# Editing an antibody against a Paenibacillus acetyltransferase

The target is a GNAT family N-acetyltransferase from Paenibacillus.

Target sequence: MKIAFEIKVPEAEAFFGLMNEAADANARYEALLSAGPNVIAAYDGEKLVGVGAGGDVTVHPAYLRRDIEHNMKKLVRW

Starting antibody Fv, with heavy and light chains each numbered sequentially: VH: EVQLQQSGAELVKPGASVKLSCTASGFNITNDQIHWVKQRPEQGLEWIGRIVLKTGTTRYDPKFQGKATITADTSSNSAYLQVSSLTSEDTAVYYCARLDINLLAMDYWGQGTSVTVSS VL: DIQMTQTTSSLSASLGDRVTISCRASQDVDYDVNWYQQKPDGTVKLLIYYTSKLFSGVPSRFSGSGSGTDYSLTISNLEQEDVATYFCQQDSEPPLTFGGGTKLEIK

Co-folded model of the target and the binder:
């Protein structure tokens, strides 16, 4: 299983799928759109499993591995 | 295969500027970064900053803000480092290096460009 | 800024030896340490990343270890081609910083 990191704002459907109906999901997506080139997305194939910007990182519950969150935090800080 | 070819040695006068080039091949332009590193004679390595080729966004060590400018030209698969207001402290070898965003390390380095600032 | 310190600036060893080069960070870098080799001609290569991961094509006689603030590079069965200066580097937080280097010579 290989996780790919990309510098992109993920597609809305993928993001809202990752958020699993969290109450603040819309506000967080608007923040990602504002962050633009500073957004890191993590994918398992086509599945969005992580997203981060500005020090905030969200990882899919089934993918809560230290290396995914750790690497995303580094990339958003750079 | 990733390869980085840097421009040739420069002999320049104090107060001038110099623009160094780094041309890449074998590069995933979507996610790759080019980093610039300075090495003064008999000294260690200093990170200057980096550019993301896809977006043109840059980050710098605050010590190099205003001194160094990193740019890229995706059509020529190249990145550039401009060093301005040259002094003897800018005499150094300047390296470019590729950072693989999925490895998170500078895995391929150019050969270095020697810049000598001499009055 | 995180300071990386390589206390040993120069090291002499014999062919076949095992040598260990130390690197200390001014704060916990949580395994975010890479090691580079610079040959006398100036050529720079990645050896080890994320403390202990061997970069593709690097001989297995190179290994890395450490945690927290203390990290090391080990070269076993020293060969003539290992004559170089070795740098540690942290990438935990910007600016990215390097140790001062350890020059390895064969006596």
């Amino acid at each position: 299983m290989k996780i790919a990191f990309e510098i992109k704002v993920p597609e809305a459907e993928a993001f809202f799928g990752l958020m699993n109906e969290a109450a603040d999901a819309n506000a967080r997506y608007e923040a990602l759109l504002s962050a633009g080139p500073n957004v890191i997305a993590a994918y398992d194939g086509e599945k969005l499993v992580g997203v981060g910007a500005g020090g905030d990182v969200t990882v899919h519950p089934a993918y809560l591995r230290r290396d995914i969150e750790h690497n995303m935090k580094k990339l958003v800080r750079w | 295969e990733v390869q980085l070819q840097q421009s040739g040695a420069e002999l320049v006068k104090p107060g001038a500027s110099v623009k160094l080039s780094c041309t890449a091949s074998g590069f995933n332009i979507t996610n790759d970064q080019i980093h610039w590193v300075k090495q003064r004679p008999e000294q260690g390595l200093e990170w200057i900053g980096r550019i993301v080729l896809k977006t043109g966004t840059t980050r710098y060590d605050p010590k190099f803000q205003g001194k160094a400018t990193i740019t890229a030209d995706t059509s020529s698969n190249s990145a550039y480092l401009q060093v301005s207001s040259l002094t003897s402290e800018d005499t150094a070898v300047y390296y470019c290096a590729r950072l693989d965003i999925n490895l998170l390390a500078m895995d391929y380095w150019g050969q270095g460009t020697s810049v000598t600032v001499s009055s | 800024d995180i300071q990386m310190t390589q206390t040993t600036s120069s090291l002499s060893a014999s062919l076949g030896d095992r040598v260990t080069i130390s690197c200390r960070a001014s704060q916990d870098v949580d395994y975010d340490v890479n090691w580079y080799q610079q040959k006398p001609d100036g050529t720079v290569k990645l050896l080890i990343y994320y403390t202990s991961k061997l970069f593709s094509g690097v001989p297995s006689r190179f290994s890395g270890s450490g945690s927290g603030t203390d990290y090391s590079l080990t070269i076993s069965n020293l060969e003539q081609e290992d004559v170089a200066t070795y740098f540690c580097q942290q990438d935990s937080e910007p600016p990215l910083t390097f140790g001062g280097g350890t020059k390895l010579e064969i006596k």

All structures here are models, and every effect on binding is a prediction drawn from them, not a measurement.

## 1. Heavy 33 and 57, light 92

The first mutant changes heavy glutamine 33 to phenylalanine, heavy threonine 57 to serine and light serine 92 to leucine. Predicted affinity increases sharply, and it becomes the running best.

In CDR-H1, Gln33 only grazes the target's Trp78, whereas Phe33 lies against both Trp78 and Ile7. Heavy Ser57 trades contact with target Pro37 for a hydrogen bond to Asn38. Light Leu92 keeps the hydrogen bond to target Arg77, which uses the antibody's backbone, while light Tyr50 leaves target His70. An aromatic ring between hydrophobic side chains is a plausible source of the gain, though no edit is tested alone.

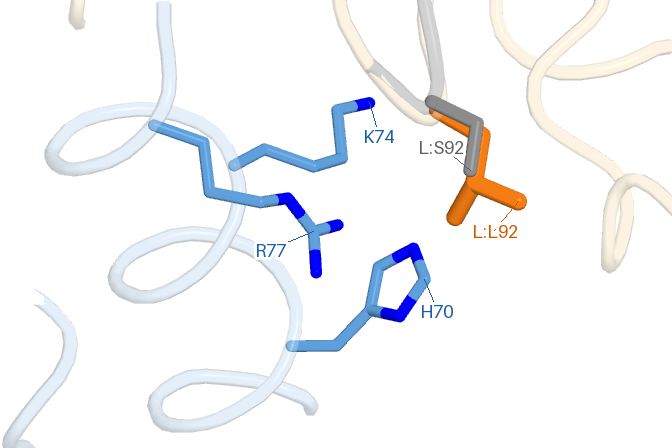
Light serine 92 to leucine near target His70, Lys74 and Arg77, with the old side chain gray, the new one orange and target residues blue. Each close-up shows one of several predicted models, with close polar atoms joined by dashes; the discussion ignores those that don't recur across predictions.

## 2. Heavy 53 and 55, light 96

Next come heavy leucine 53 to proline, heavy threonine 55 to serine and light leucine 96 to phenylalanine. Predicted affinity is essentially unchanged, so the running best stays.

Heavy 53 has no lasting target contact as either residue. Heavy Ser55 stays against target Pro37 and adds a hydrogen bond to its backbone, and light Phe96 meets Trp78 more fully than leucine does. Heavy Phe33 and Leu104 also gain contacts, but light Asp30 and Asp32 no longer rest against target His70. The gains and losses may cancel.

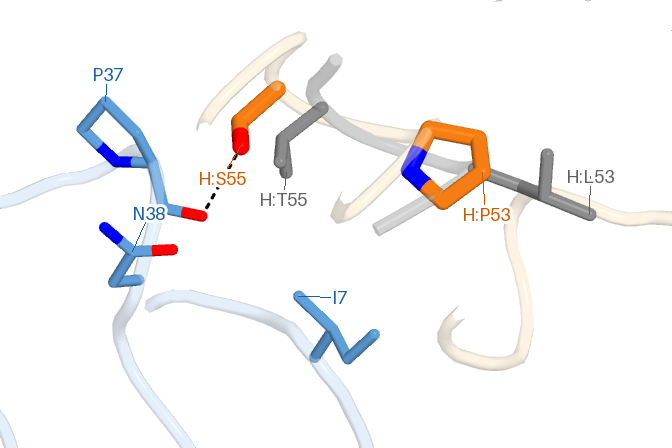
Heavy threonine 55 to serine and leucine 53 to proline, with target Ile7, Pro37 and Asn38.

## 3. Light 30, 91 and 96

The light chain takes aspartate 30 to serine, aspartate 91 to serine and leucine 96 to isoleucine. The calculation strongly disfavors this mutant, and it is set aside.

In the running best, light Asp30 hydrogen-bonds to target His70, and light Asp91 forms a salt bridge with Lys74 while touching Trp78. Light Leu96 only brushes Trp78. The mutant cannot be placed reliably on the target, so its contacts are unknown. Removing negative charge beside a lysine is a reasonable suspect.

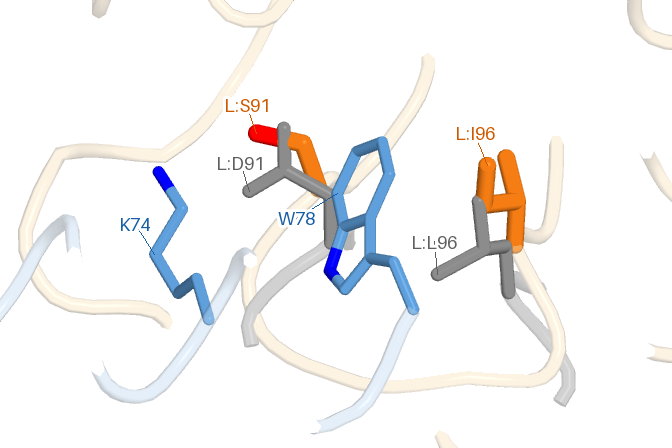
Light aspartate 91 to serine and leucine 96 to isoleucine, with target Lys74 and Trp78.

## 4. Light 94 and 96

With light proline 94 to leucine and leucine 96 to phenylalanine, the antibody is predicted to bind better. Both edits enter the running best.

Pro94 sits against target Arg77, but Leu94 contacts Trp78, as does Phe96. These CDR-L3 side chains probably give the broad tryptophan ring a fuller hydrophobic wall. Heavy Leu104 also gains target Phe5 and Lys74, while heavy Asn102 loosens against Phe5. Phe96 brings no net gain in mutant 2, so Leu94 or the pairing may matter.

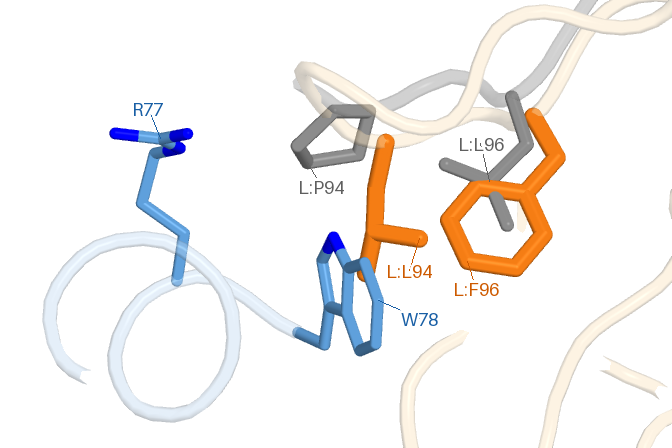
Light proline 94 to leucine and leucine 96 to phenylalanine, with target Arg77 and Trp78.

## 5. Heavy 55, light 93

This mutant combines heavy threonine 55 to serine with light glutamate 93 to arginine. The calculation has no real preference, and neither edit is kept.

Serine rests against target Pro37 as threonine does, suggesting that the methyl group adds little. Light 93 only skims target Arg77 before and after, which may be why reversing its charge is tolerated.

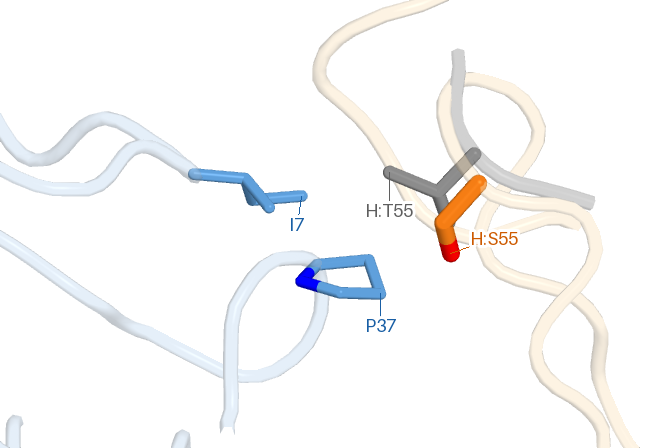
Heavy threonine 55 to serine, with target Ile7 and Pro37.

## 6. Heavy 52 and 55

Heavy valine 52 to isoleucine, together with heavy threonine 55 to serine, leaves predicted affinity about level. The running best stands.

In CDR-H2, Ile52 takes over valine's contact with target Ile7, and Ser55 remains beside Pro37. Heavy Phe33 loses Ile7, so the larger isoleucine may simply be redistributing the packing around that residue.

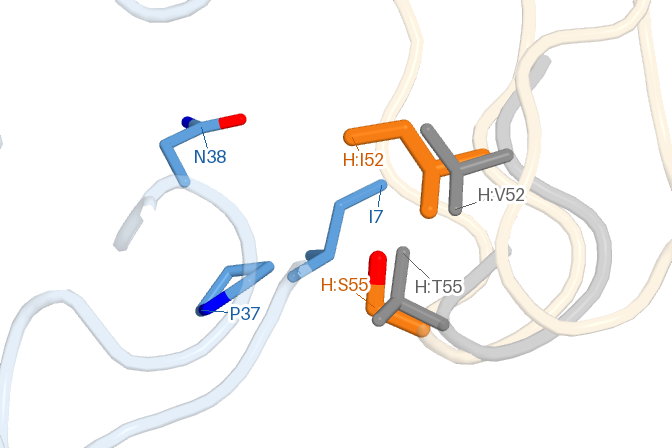
Heavy valine 52 to isoleucine and threonine 55 to serine, with target Ile7, Pro37 and Asn38.

## 7. Heavy 102, light 92

Here the edits are heavy asparagine 102 to lysine and light leucine 92 back to serine. Predicted affinity decreases, and both are dropped.

Asn102, in CDR-H3, hydrogen-bonds to the backbone of Phe5 in a target strand. Lys102 finds no stable partner, and nearby heavy Leu104 loses Phe5 and Lys74. Light Ser92 retains the backbone bond to target Arg77. The contacts point toward the lysine, whose long side chain seems a poor replacement for a short amide.

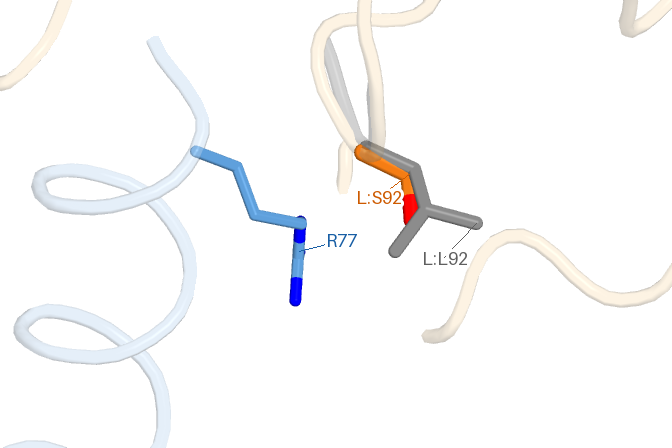
Light leucine 92 to serine, with target Arg77.

## 8. Heavy 52, 53 and 55

The heavy chain receives valine 52 to isoleucine, leucine 53 to proline and threonine 55 to serine. The calculation favors this mutant, making it the running best.

Ile52 and Ser55 keep their contacts with target Ile7 and Pro37. Heavy Lys54 now lies against Ile7 and heavy Asn102 against Phe5, although heavy Ser57 loses its bond to Asn38 and light Asp30 eases away from His70.

Only Pro53 separates this from mutant 6, yet it has no persistent target contact. It may help by constraining the loop's shape. The benefit appears to depend on context, since mutant 2 also carries it without a net gain.

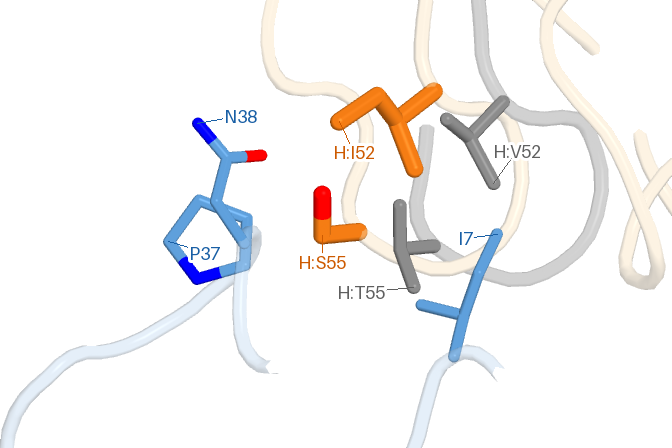
Heavy valine 52 to isoleucine and threonine 55 to serine, with target Ile7, Pro37 and Asn38.

## 9. Heavy 30 and 52, light 92

A mutant with heavy threonine 30 to isoleucine, heavy isoleucine 52 to leucine and light leucine 92 to tyrosine is predicted to bind worse. It is not kept.

The edited positions behave much as before: heavy 30 grazes target Ile7, heavy 52 presses against it, and light 92 bonds to Arg77. Elsewhere, light Asp30 regains His70, but heavy Phe33 loses Ile7 and Leu75, and heavy Arg59 loses its bond to the Arg77 backbone. The cost may be indirect, through displaced neighbors.

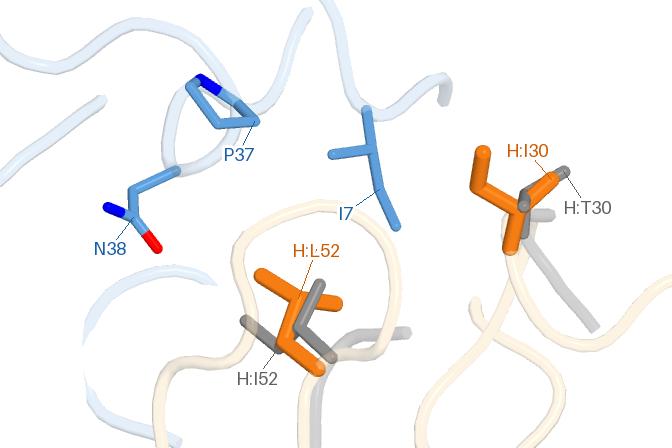
Heavy isoleucine 52 to leucine and threonine 30 to isoleucine, with target Ile7, Pro37 and Asn38.

## 10. Heavy 33 and 99, light 91

The edits are heavy phenylalanine 33 to tyrosine, heavy leucine 99 to threonine and light aspartate 91 to tyrosine. Predicted affinity decreases steeply, leaving the running best in place.

Heavy Tyr33 keeps the ring's contacts and adds a hydrogen bond to the target's Leu75 backbone. Heavy Thr99 still touches Trp78, with less hydrophobic surface to offer. Light Tyr91 touches Trp78 too, but loses its backbone bond to it and the salt bridge to Lys74. Light Leu92 switches its bond from Arg77 to Lys74. As in mutant 3, losing Asp91 is a likely but unisolated cause.

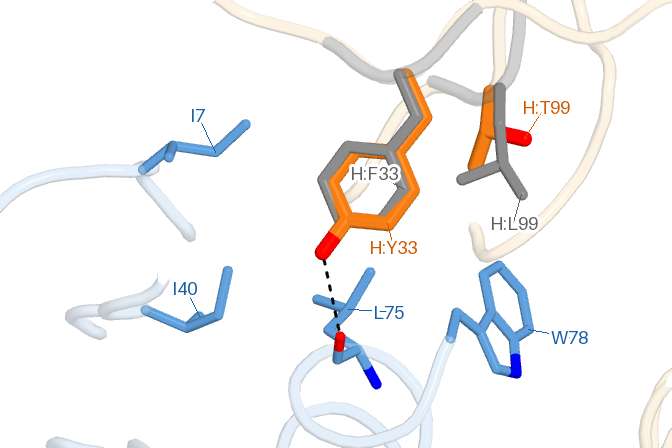
Heavy phenylalanine 33 to tyrosine and leucine 99 to threonine, with target Ile7, Ile40, Leu75 and Trp78.

## 11. Heavy 32 and 101, light 92

Changing heavy aspartate 32 to threonine, heavy isoleucine 101 to phenylalanine and light leucine 92 to aspartate gives a mutant predicted to bind much worse. None of the edits is retained.

Heavy Phe101 keeps target Phe5, Ile7 and Leu75 but loses Glu6, and its neighbor Asn102 lets go of Phe5, hydrogen bond included. The ring may be too bulky to let CDR-H3 lie along the strand. Heavy 32 loses a faint contact with Ile7, while light Asp92 preserves the bond to Arg77.

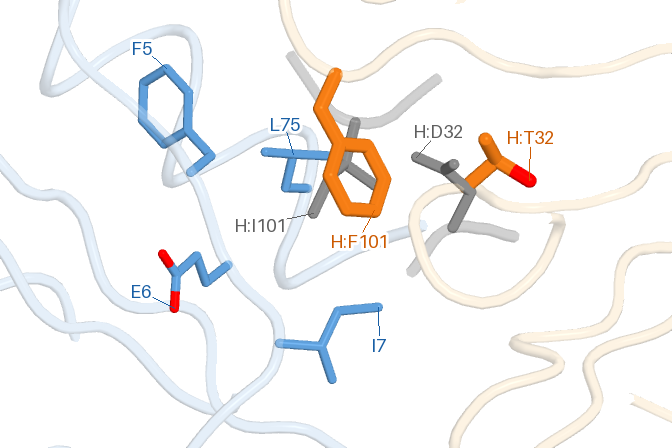
Heavy isoleucine 101 to phenylalanine and aspartate 32 to threonine, with target Phe5, Glu6, Ile7 and Leu75.

## 12. Heavy 50, light 96

Heavy arginine 50 to leucine is paired with light phenylalanine 96 to tryptophan. The pair is strongly disfavored by the calculation and discarded.

Arg50 hydrogen-bonds to the backbone of target Trp78, which leucine's side chain cannot do. Light Trp96 still contacts Trp78, but heavy Arg59 loses its bond to Arg77, and heavy Ile52 and Leu104 lose Ile7 and Phe5. The missing polar anchor, crowding by the larger ring, or both could be responsible.

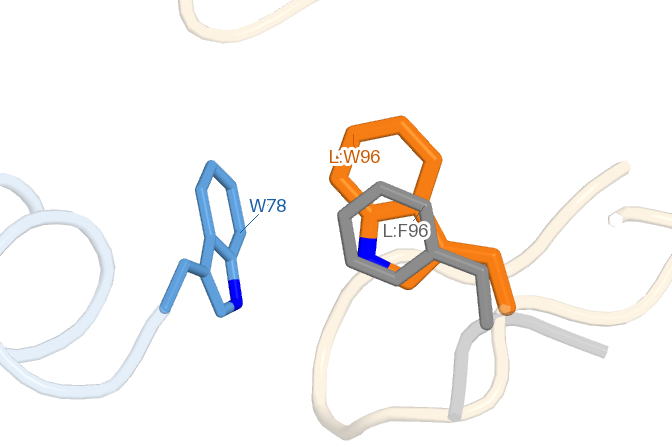
Light phenylalanine 96 to tryptophan, with target Trp78.

## 13. Heavy 99, light 31 and 96

This mutant carries heavy leucine 99 to methionine, light tyrosine 31 to glutamine and light phenylalanine 96 to valine. Predicted affinity decreases substantially, and the running best holds.

Light 31 stays clear of the target. Heavy Met99 and light Val96 both still touch target Trp78, and heavy His35 joins them. However, heavy Leu104 loses Trp78 and Phe5, and heavy Ile52 loses Ile7. A flexible methionine and a small valine may reshape the tryptophan's pocket at the expense of the surrounding fit.

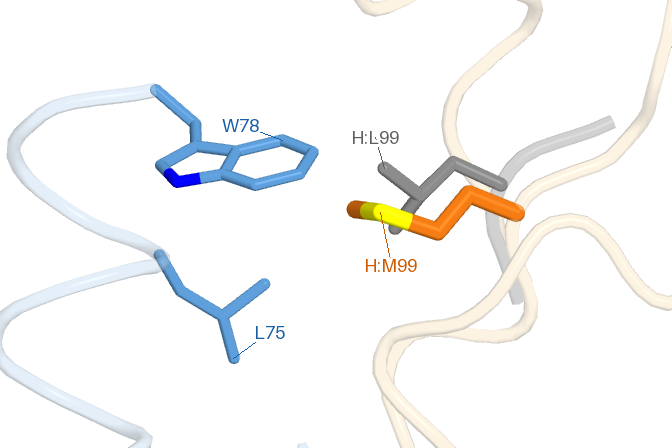
Heavy leucine 99 to methionine, with target Leu75 and Trp78.

## 14. Heavy 102 and 104

With heavy asparagine 102 to glycine and leucine 104 to isoleucine, the antibody is predicted to bind far worse. The edits are rejected.

Gly102 has no side chain to bond to the target's Phe5 backbone. Leu104 spans Phe5 on the strand and Asn71, Lys74 and Leu75 on the helix, as well as Trp78. Isoleucine, which branches closer to the backbone, misses Phe5 and Lys74. Both edits plausibly loosen CDR-H3's hold on the strand.

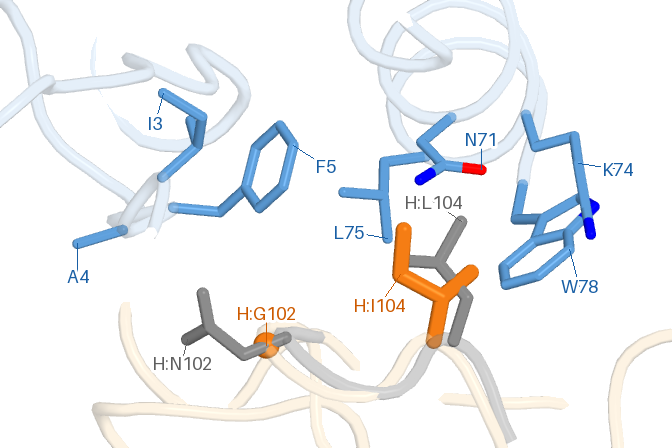
Heavy leucine 104 to isoleucine and asparagine 102 to glycine, with target Ile3, Ala4, Phe5, Asn71, Lys74, Leu75 and Trp78.

## 15. Heavy 57 and 104

The heavy edits serine 57 to phenylalanine and leucine 104 to tyrosine are disfavored by the calculation. The running best is unchanged.

Phe57 lies against target Asn38, which serine only brushes, though this polar residue may offer a ring little. Tyr104 keeps leucine's partners except Lys74. Isoleucine loses that same contact, hinting that leucine's shape suits this spot.

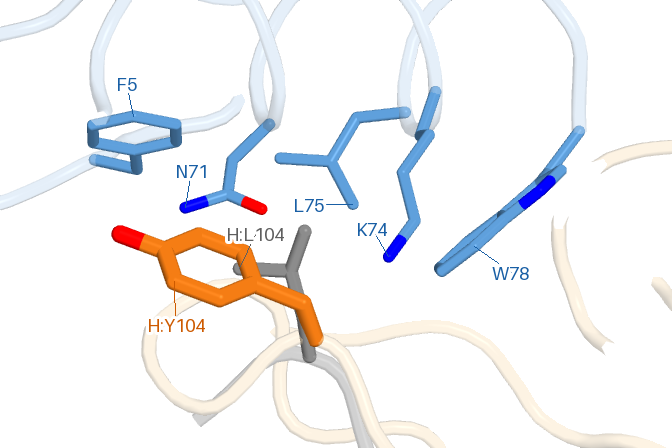
Heavy leucine 104 to tyrosine, with target Phe5, Asn71, Lys74, Leu75 and Trp78.

## What this target wants

Mutant 8 is the best overall and is predicted to bind far better than the start. It carries forward heavy Phe33, Ile52, Pro53, Ser55 and Ser57, with light Leu92, Leu94 and Phe96.

Final sequence: VH: EVQLQQSGAELVKPGASVKLSCTASGFNITNDFIHWVKQRPEQGLEWIGRIIPKSGSTRYDPKFQGKATITADTSSNSAYLQVSSLTSEDTAVYYCARLDINLLAMDYWGQGTSVTVSS VL: DIQMTQTTSSLSASLGDRVTISCRASQDVDYDVNWYQQKPDGTVKLLIYYTSKLFSGVPSRFSGSGSGTDYSLTISNLEQEDVATYFCQQDLELPFTFGGGTKLEIK

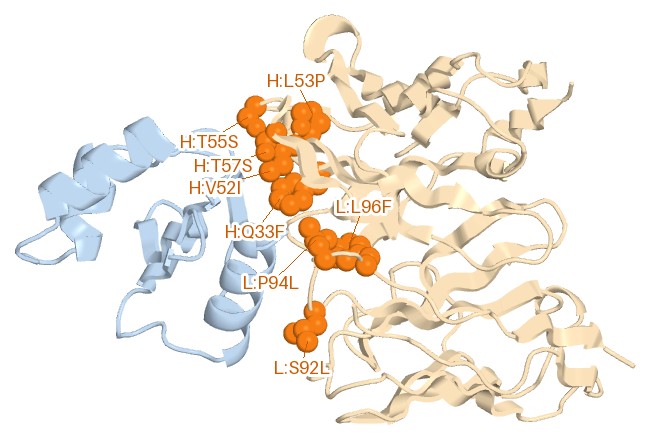
The final complex, with the target pale blue, the antibody pale orange and side chains that differ from the start as orange spheres.

The predictions favor a fitted hydrophobic pocket for target Trp78, lined by heavy Phe33, Leu99 and Leu104 and light Leu94 and Phe96. They also favor aliphatic side chains at heavy 52, 101 and 104 against the patch formed by target Phe5, Ile7 and Leu75, with proline at heavy 53 alongside Ile52 and Ser55.

The favored designs keep their polar anchors. Light Asp32 and Asp91 pair with target Lys74, while heavy Arg50, Lys54, Arg59 and Asn102 bond to the target backbone at Trp78, Ile7, Arg77 and Phe5, respectively. Heavy 55 and light 93 look more forgiving.

Although these edits are tested only in combination, the calculation disfavors mutants that replace light Asp91, heavy Arg50 or heavy Asn102, change heavy Leu99 or Leu104, put a ring at heavy 101, or swap light Phe96 for valine or tryptophan.